Mutating a minibinder against an Aquimarina response regulatory domain

The target is a response regulatory domain-containing protein from Aquimarina, possibly just one domain of it.

Target sequence: MKNPLKHILLVDDSPATNFFNETVIKKCDLTQNISVALNGAEALTFFDETKSTLSTPEIIFLDINMPIMNGWEFLDNYKKLNIKNSIVILMIGSNLQPNDKEKLKNYHFIKGDSQKMLNKEFLYNIVNEHFDL

Starting minibinder sequence: MSEVQRKVLEALEKYEREARAAKAAGESLDRIQDEFLDVARELYQETLRELGPEAAYRALIRFVEAYKRMSQ

Modelled complex:
Amino acid sequence: MKNPLKHILLVDDSPATNFFNETVIKKCDLTQNISVALNGAEALTFFDETKSTLSTPEIIFLDINMPIMNGWEFLDNYKKLNIKNSIVILMIGSNLQPNDKEKLKNYHFIKGDSQKMLNKEFLYNIVNEHFDL
Amino acid sequence: MSEVQRKVLEALEKYEREARAAKAAGESLDRIQDEFLDVARELYQETLRELGPEAAYRALIRFVEAYKRMSQ
Repeated sequence: MKNPLKHILLVDDSPATNFFNETVIKKCDLTQNISVALNGAEALTFFDETKSTLSTPEIIFLDINMPIMNGWEFLDNYKKLNIKNSIVILMIGSNLQPNDKEKLKNYHFIKGDSQKMLNKEFLYNIVNEHFDL
Repeated sequence: MSEVQRKVLEALEKYEREARAAKAAGESLDRIQDEFLDVARELYQETLRELGPEAAYRALIRFVEAYKRMSQ
């Protein structure tokens, strides 16, 4: 099925990284819509029915290290929303410290991590693993 | 000149020619886009190894901006 998902959200403060990852996702034909947020506050608006006309994002690719509202701050606010049918994938540039690994246990909706530059194989694997298609 | 820098310059020259030809013929840019993604990933990875993440992001920004100008 072409574009089996409705909405993927990219959350990263780098427009070039977002452009690259958006292009990769488009070429996989996995989703009907892709949205980009440059910080955690922008990202949260996609879960507010008064601010977004798109369906709730089903996958959120999240950069932990962002200005304004970093990824940990986003996760705490997102957790309060209790979204049922969405997963978060952490975009990790180089290091995830042992303390950070322990913190991840507090967020049941985090289903994996990836390098900052997505690839097609990873995307297909995530979708196949977490969505019944 | 580094091998990656050479590849980037060659890719940009190729993209300008092929994007113009594809646009004039009403053809898809998919092949050009695939090559862009491969070169961008290689540029990022090489620069990351040699100079660290900030330099890698800056190099990626410059290449993406050049690609976008040429693919319009």

All structures and binding outcomes here come from computer predictions, and none has been measured.

Step 1. The starting design, the first reference, receives Arg41→Leu and Tyr57→Phe. Binder Arg41 packs against target Phe20 and hydrogen-bonds to the backbone of target Leu118, while binder Tyr57 rests on and hydrogen-bonds to target Lys116. The pair is strongly disfavored by the calculation. No reliable bound arrangement emerges. Losing two polar links at once may be responsible, but their effects cannot be separated.

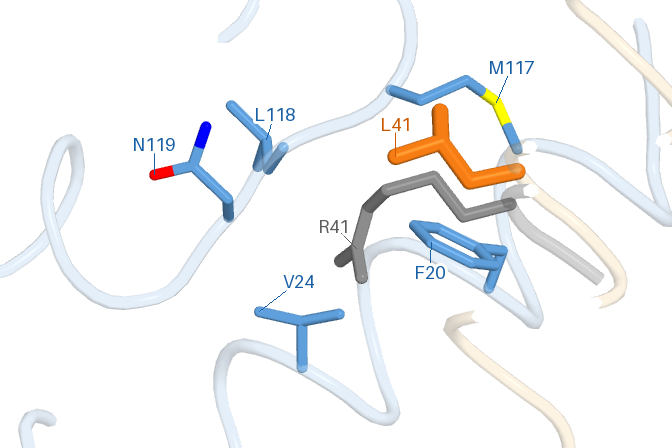
Arg41→Leu near target Phe20, Met117 and Leu118, with the old side chain gray, the new one orange and target residues blue. These views use one predicted model apiece and draw its polar contacts as dashes; some don't hold up in repeat predictions, and the text doesn't count them.

Step 2. The mutations are Leu37→Ser in the binder's second helix and Val64→Phe in its third. Leu37 lies across target Phe20, Thr23, Val24 and Lys27, and Val64 meets target Ala16 and Phe19. Predicted binding is about unchanged, so the reference stays. Ser37 keeps Phe20 and hydrogen-bonds to Lys27, while Phe64 also reaches target Pro15. The larger ring and new polar link may offset the packing given up with leucine.

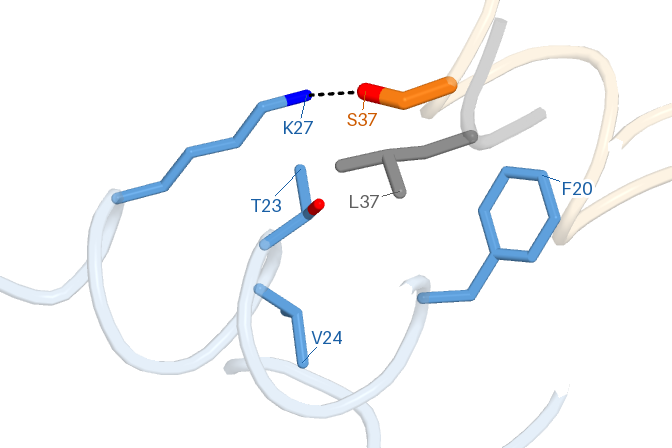
Leu37→Ser beside target Phe20, Thr23, Val24 and Lys27.

Step 3. Leu60→Glu and Tyr67→Asn alter the binder's third helix, where Leu60 contacts target Ala16 and Met117, and Tyr67 leans on target Phe19. The result is a predicted loss. Glu60 adds hydrogen bonds to target Thr17, but Asn67 only grazes Phe19 and target Thr23. Those bonds probably fail to repay the cost of placing a charge among nonpolar groups and removing an aromatic ring.

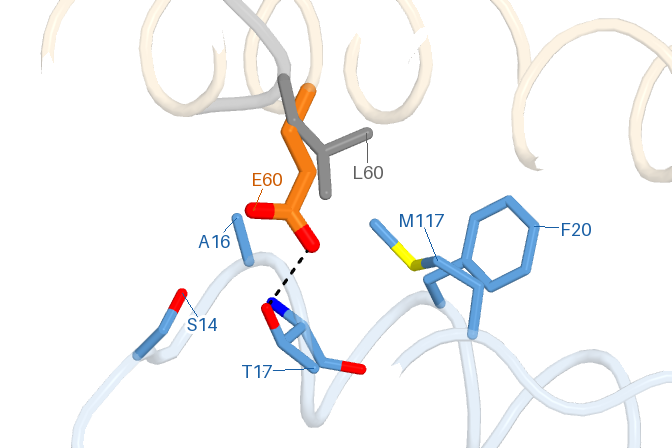
Leu60→Glu among target Ala16, Thr17, Phe20 and Met117.

Step 4. A single mutation, Ile61→Gln, replaces a third-helix residue that packs against target Ala16. The calculation favors it, and this design becomes the reference. Gln61 only brushes Ala16, and no new contact explains the gain. A polar side chain may simply sit comfortably at this edge of the interface.

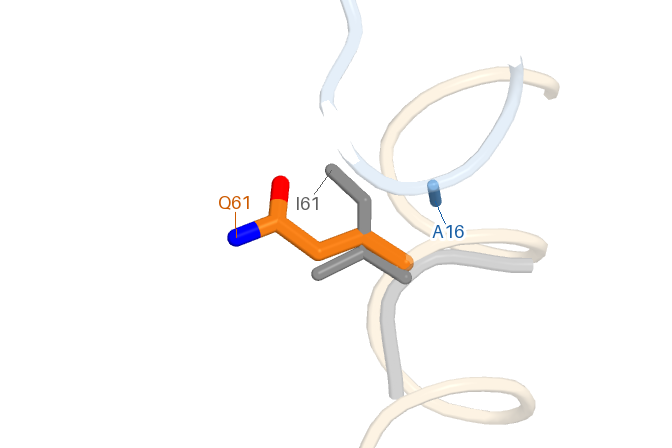
Ile61→Gln next to target Ala16.

Step 5. Arg41→Ala is combined with Gln61→Val. Binder Arg41 links target Phe20 with the Leu118 backbone, whereas Gln61 has only its light touch on target Ala16. A large predicted loss follows. Val61 packs against Ala16, but Ala41 hardly reaches target Phe20 or Met117. A methyl group is probably too short to fill the space arginine occupies, though valine may share the blame.

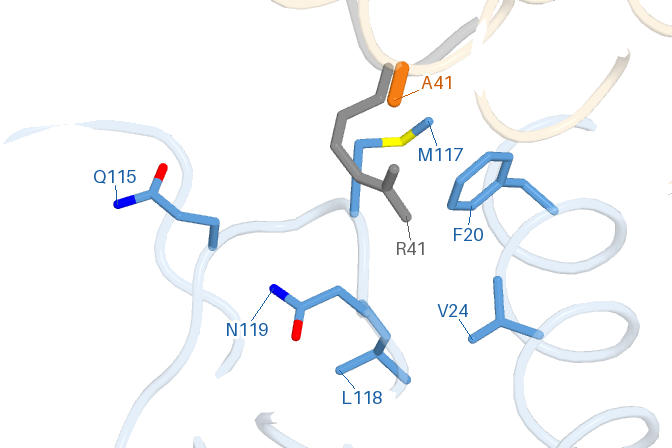
Arg41→Ala facing target Phe20, Met117 and Leu118.

Step 6. Next come Arg41→Lys and Lys68→Gly, at binder residues that pack on target Phe20 and Phe19 respectively, with Arg41 also bonded to the target's backbone. The calculation heavily disfavors them and finds no dependable binding mode. Lysine keeps the charge but lacks arginine's broad hydrogen-bonding tip. Glycine removes a side chain altogether and tends to loosen helices, so either could contribute.

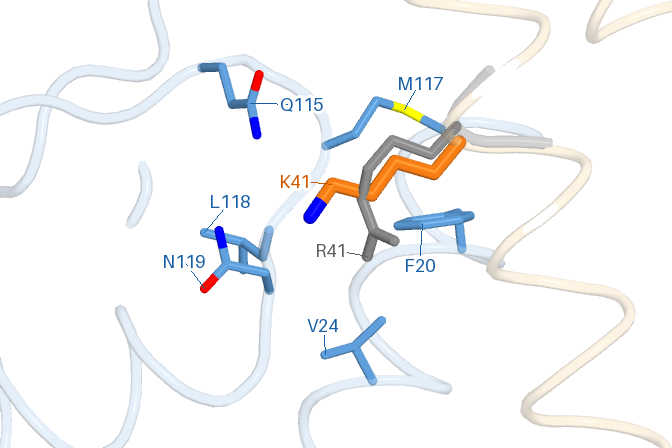
Arg41→Lys overlaid on the earlier design's pose, near target Phe20, Met117 and Leu118.

Step 7. This step makes Asp34→Pro and Tyr57→Thr. Binder Asp34 forms salt bridges with target Lys27 and Lys120, and Tyr57 holds target Lys116. The variant is disfavored by the calculation. Pro34 scarcely meets Lys27, Thr57 only skims target Ser14, and binder Asp30 loses its own salt bridge to Lys27. Proline removes a complementary charge and may distort the second helix, making it a plausible source of the loss.

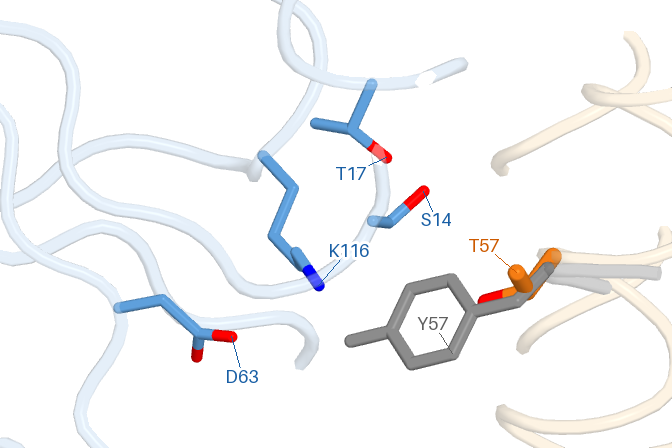
Tyr57→Thr near target Ser14, Thr17 and Lys116.

Step 8. The binder takes Glu18→Leu and Gln45→Glu. Glu18, in its first helix, has no lasting target contact, and Gln45 just brushes target Gln115. Together they bring a predicted gain, and both enter the reference. Neither new residue touches the target consistently, but binder Arg41 gains a hydrogen bond to the backbone of target Met117. The effect may be indirect: leucine could steady the fold, or Glu45 could orient Arg41 from one helical turn away.

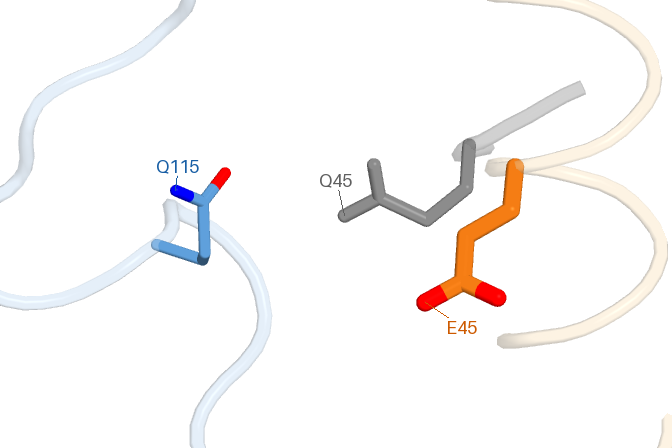
Gln45→Glu beside target Gln115.

Step 9. Arg41→Glu is paired with Leu60→Ala. Binder Arg41 packs on target Phe20 and now bonds to the backbone at both Met117 and Leu118, while Leu60 contacts target Ala16 and Met117. The predicted loss is large, and the complex can no longer be modelled with confidence. Glutamate cannot donate hydrogen bonds as arginine does, and alanine would leave a gap, so the pair likely weakens two parts of one patch.

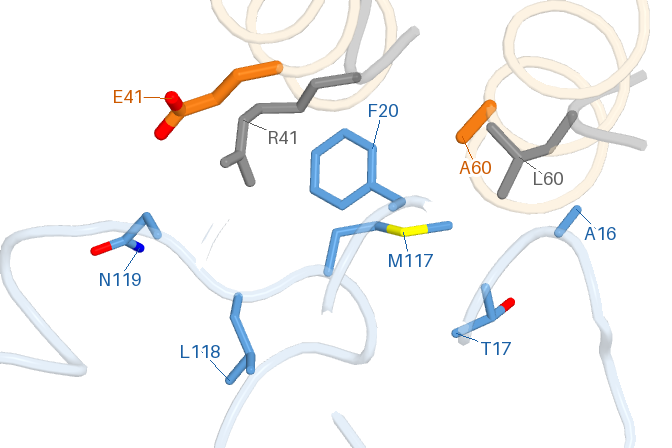
Arg41→Glu and Leu60→Ala around target Ala16, Phe20, Met117 and Leu118.

Step 10. Phe36→Trp and Arg41→Leu both fall in the binder's second helix. Phe36 rests against target Phe19, and Arg41 has its Phe20 contact and backbone bonds. The calculation shows no clear preference, leaving the reference in place. Trp36 spans both target phenylalanines, and Leu41 packs on Phe20 and target Met117. Extra nonpolar contact may replace the hydrogen bonds. The contrast with step 1 suggests that leucine's success at 41 depends on the rest of the binder.

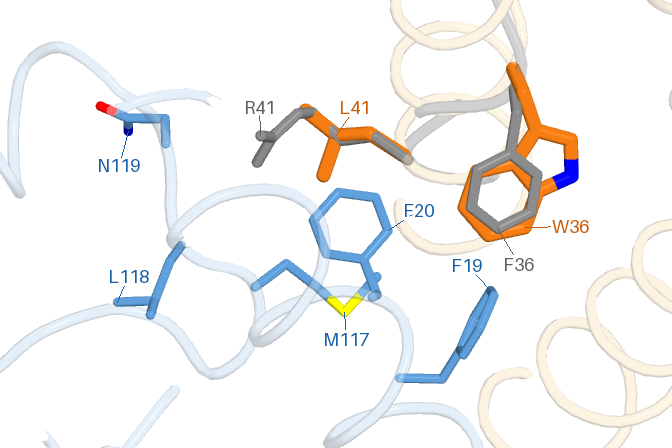
Arg41→Leu and Phe36→Trp with target Phe19, Phe20 and Met117.

Step 11. The mutations are Tyr44→Phe, at a binder residue lying on target Met117, and Val64→Ser, at one covering target Ala16 and Phe19. They yield a predicted loss. Phe44 preserves the methionine contact, but Ser64 all but loses both partners. A small polar group seems a poor match for this nonpolar spot, although the missing tyrosine hydroxyl could also matter.

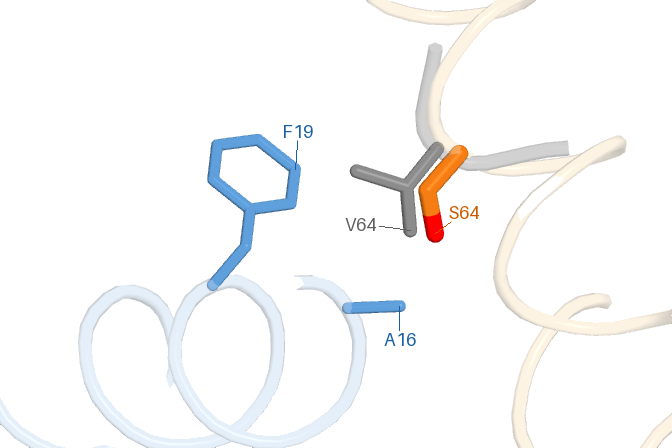
Val64→Ser opposite target Ala16 and Phe19.

Step 12. Arg41→Lys now accompanies Gln61→Met. Binder Arg41 engages target Phe20 and the Met117 and Leu118 backbone, and Gln61 grazes target Ala16. The calculation disfavors the combination. Met61 is as loosely engaged as glutamine, while Lys41 keeps Phe20 but neither hydrogen bond. Losing those bonds without adding packing is the likelier cause, and it suggests that positive charge alone is not enough at 41.

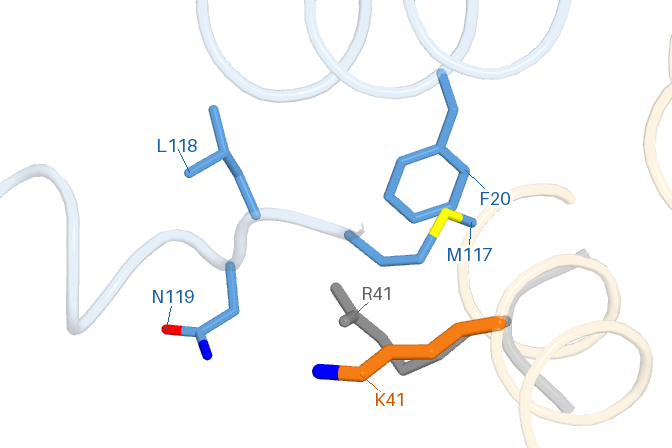
Arg41→Lys near target Phe20, Met117 and Leu118.

Step 13. Adjacent binder residues change through Phe36→Gln and Leu37→Phe. Phe36 touches target Phe19, and Leu37 fits against target Phe20, Thr23, Val24 and Lys27. This pair is sharply disfavored, with no trustworthy placement on the target. Since the smaller serine is tolerated at 37 in step 2, a rigid ring may crowd that site. Glutamine at 36 could also weaken the binder's own packing.

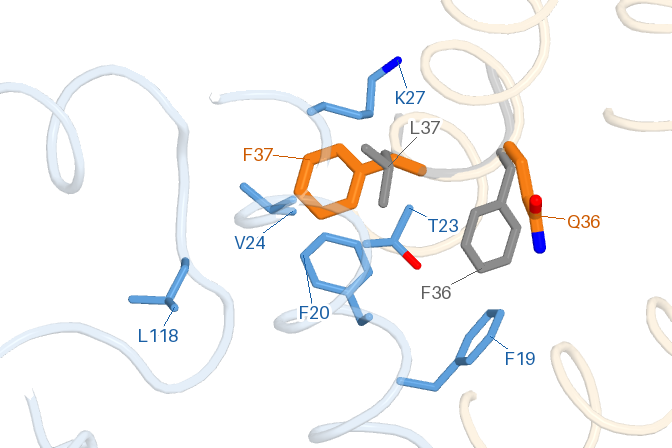
Leu37→Phe and Phe36→Gln overlaid on the earlier design's pose, by target Phe19, Phe20, Thr23 and Lys27.

Step 14. Gln5→Glu changes a residue in the binder's first helix that has no consistent contact with the target. There is no appreciable predicted gain or loss, and the mutation is not kept. Glu5 also stays clear of the target, so its charge probably has little to act on.

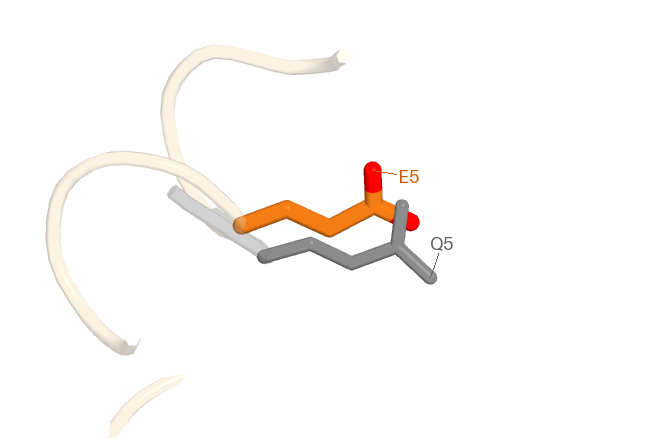
Gln5→Glu, with no target residue close enough to be drawn.

Step 15. The binder receives Val8→Ile and Tyr57→Glu. Val8 lies off the interface in the first helix, while Tyr57 packs on and hydrogen-bonds to target Lys116. The pair is favored by the calculation and carried into the reference. Ile8 remains out of contact, and Glu57 trades Lys116 for a hydrogen bond to target Ser14. Binder Glu45, Leu60 and Tyr67 pick up target Gln115, Phe20 and Thr23 respectively, while Phe36 loses Phe19 and some contacts with target Lys27 lapse. The binder may be settling into a better fit, helped by the new bond, by Ile8 in its own fold, or by both.

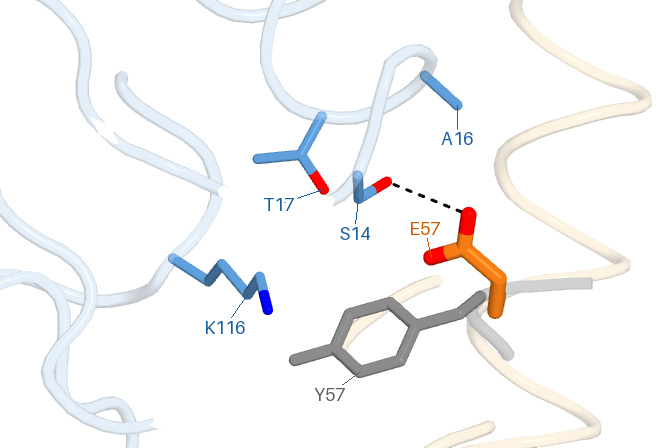
Tyr57→Glu among target Ser14, Ala16, Thr17 and Lys116.

Step 16. Gln33→Glu and Glu45→Gln move a negative charge along the binder's second helix. Gln33 hydrogen-bonds to target Lys27, and Glu45 lies against target Gln115. The calculation rates the variant level with the reference, which is retained. Glu33 forms a salt bridge with Lys27, and Gln45 keeps the Gln115 contact. Binder Asp30 and Asp34 already pair with that lysine, so another acid may add little.

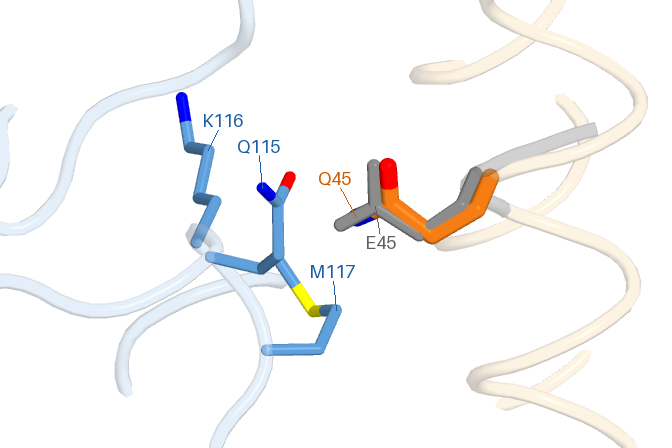
Glu45→Gln near target Gln115, Lys116 and Met117.

Step 17. Gln5→Glu is tried with Gln61→Ile. Binder Gln5 is away from the target, and Gln61 lightly touches target Ala16. The predicted outcome is essentially a tie, and the reference stands. Glu5 makes no steady contact, and Ile61 only grazes Ala16. Reversing step 4 has no evident cost here, so glutamine's earlier advantage probably depends on the surrounding sequence.

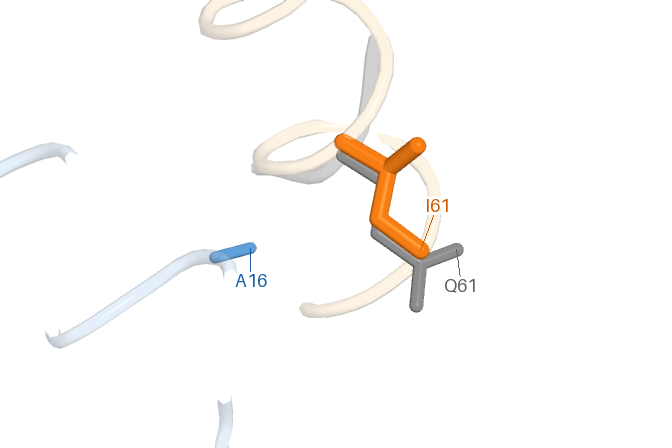
Gln61→Ile beside target Ala16.

The best design overall comes from step 15 and carries Val8→Ile, Glu18→Leu, Gln45→Glu, Tyr57→Glu and Ile61→Gln. It shows a large predicted gain over the start, and its interface is modelled with confidence.

Final sequence: MSEVQRKILEALEKYERLARAAKAAGESLDRIQDEFLDVARELYEETLRELGPEAAERALQRFVEAYKRMSQ

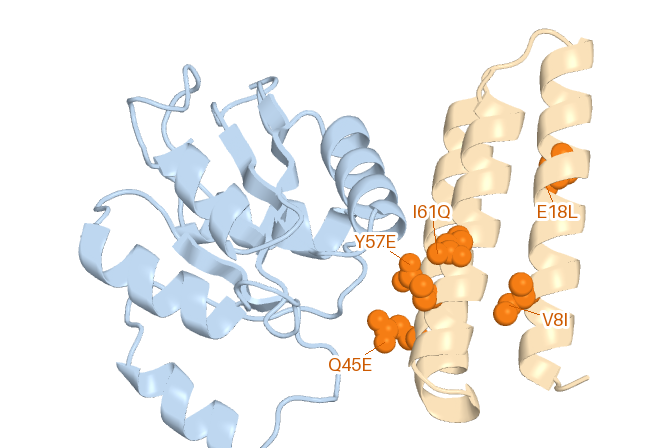
The final complex, with the target pale blue, the binder pale orange and side chains that differ from the start as orange spheres.

The predictions favor a binder that covers the target's nonpolar patch of Ala16, Phe19, Phe20 and Met117. Hydrophobic side chains of adequate size suit binder positions 60 and 64, supported by Leu37 and the rings of Tyr44 and Tyr67. Arginine is the safest choice at binder position 41. It packs on target Phe20, Met117 and Asn119 in the final model, although the backbone hydrogen bonds seen earlier do not appear there. Leucine holds level at 41 only in the variant that also has Trp36.

Around that patch, the predictions favor polar partners: binder Asp30, Gln33 and Asp34 for target Lys27, with Asp34 also reaching Lys120, and Glu57 for target Ser14. Positions 45 and 61 seem more permissive, and Ile8 and Leu18 accompany predicted gains without steady target contact.

The calculation disfavors variants with alanine, lysine or glutamate at 41, alanine or glutamate at 60, serine at 64, proline at 34, glycine at 68, or Gln36 with Phe37. Each is tested alongside another mutation, so these are cautions rather than isolated effects. Overall, the predictions favor keeping the nonpolar center filled and the helices intact, with charges at the rim.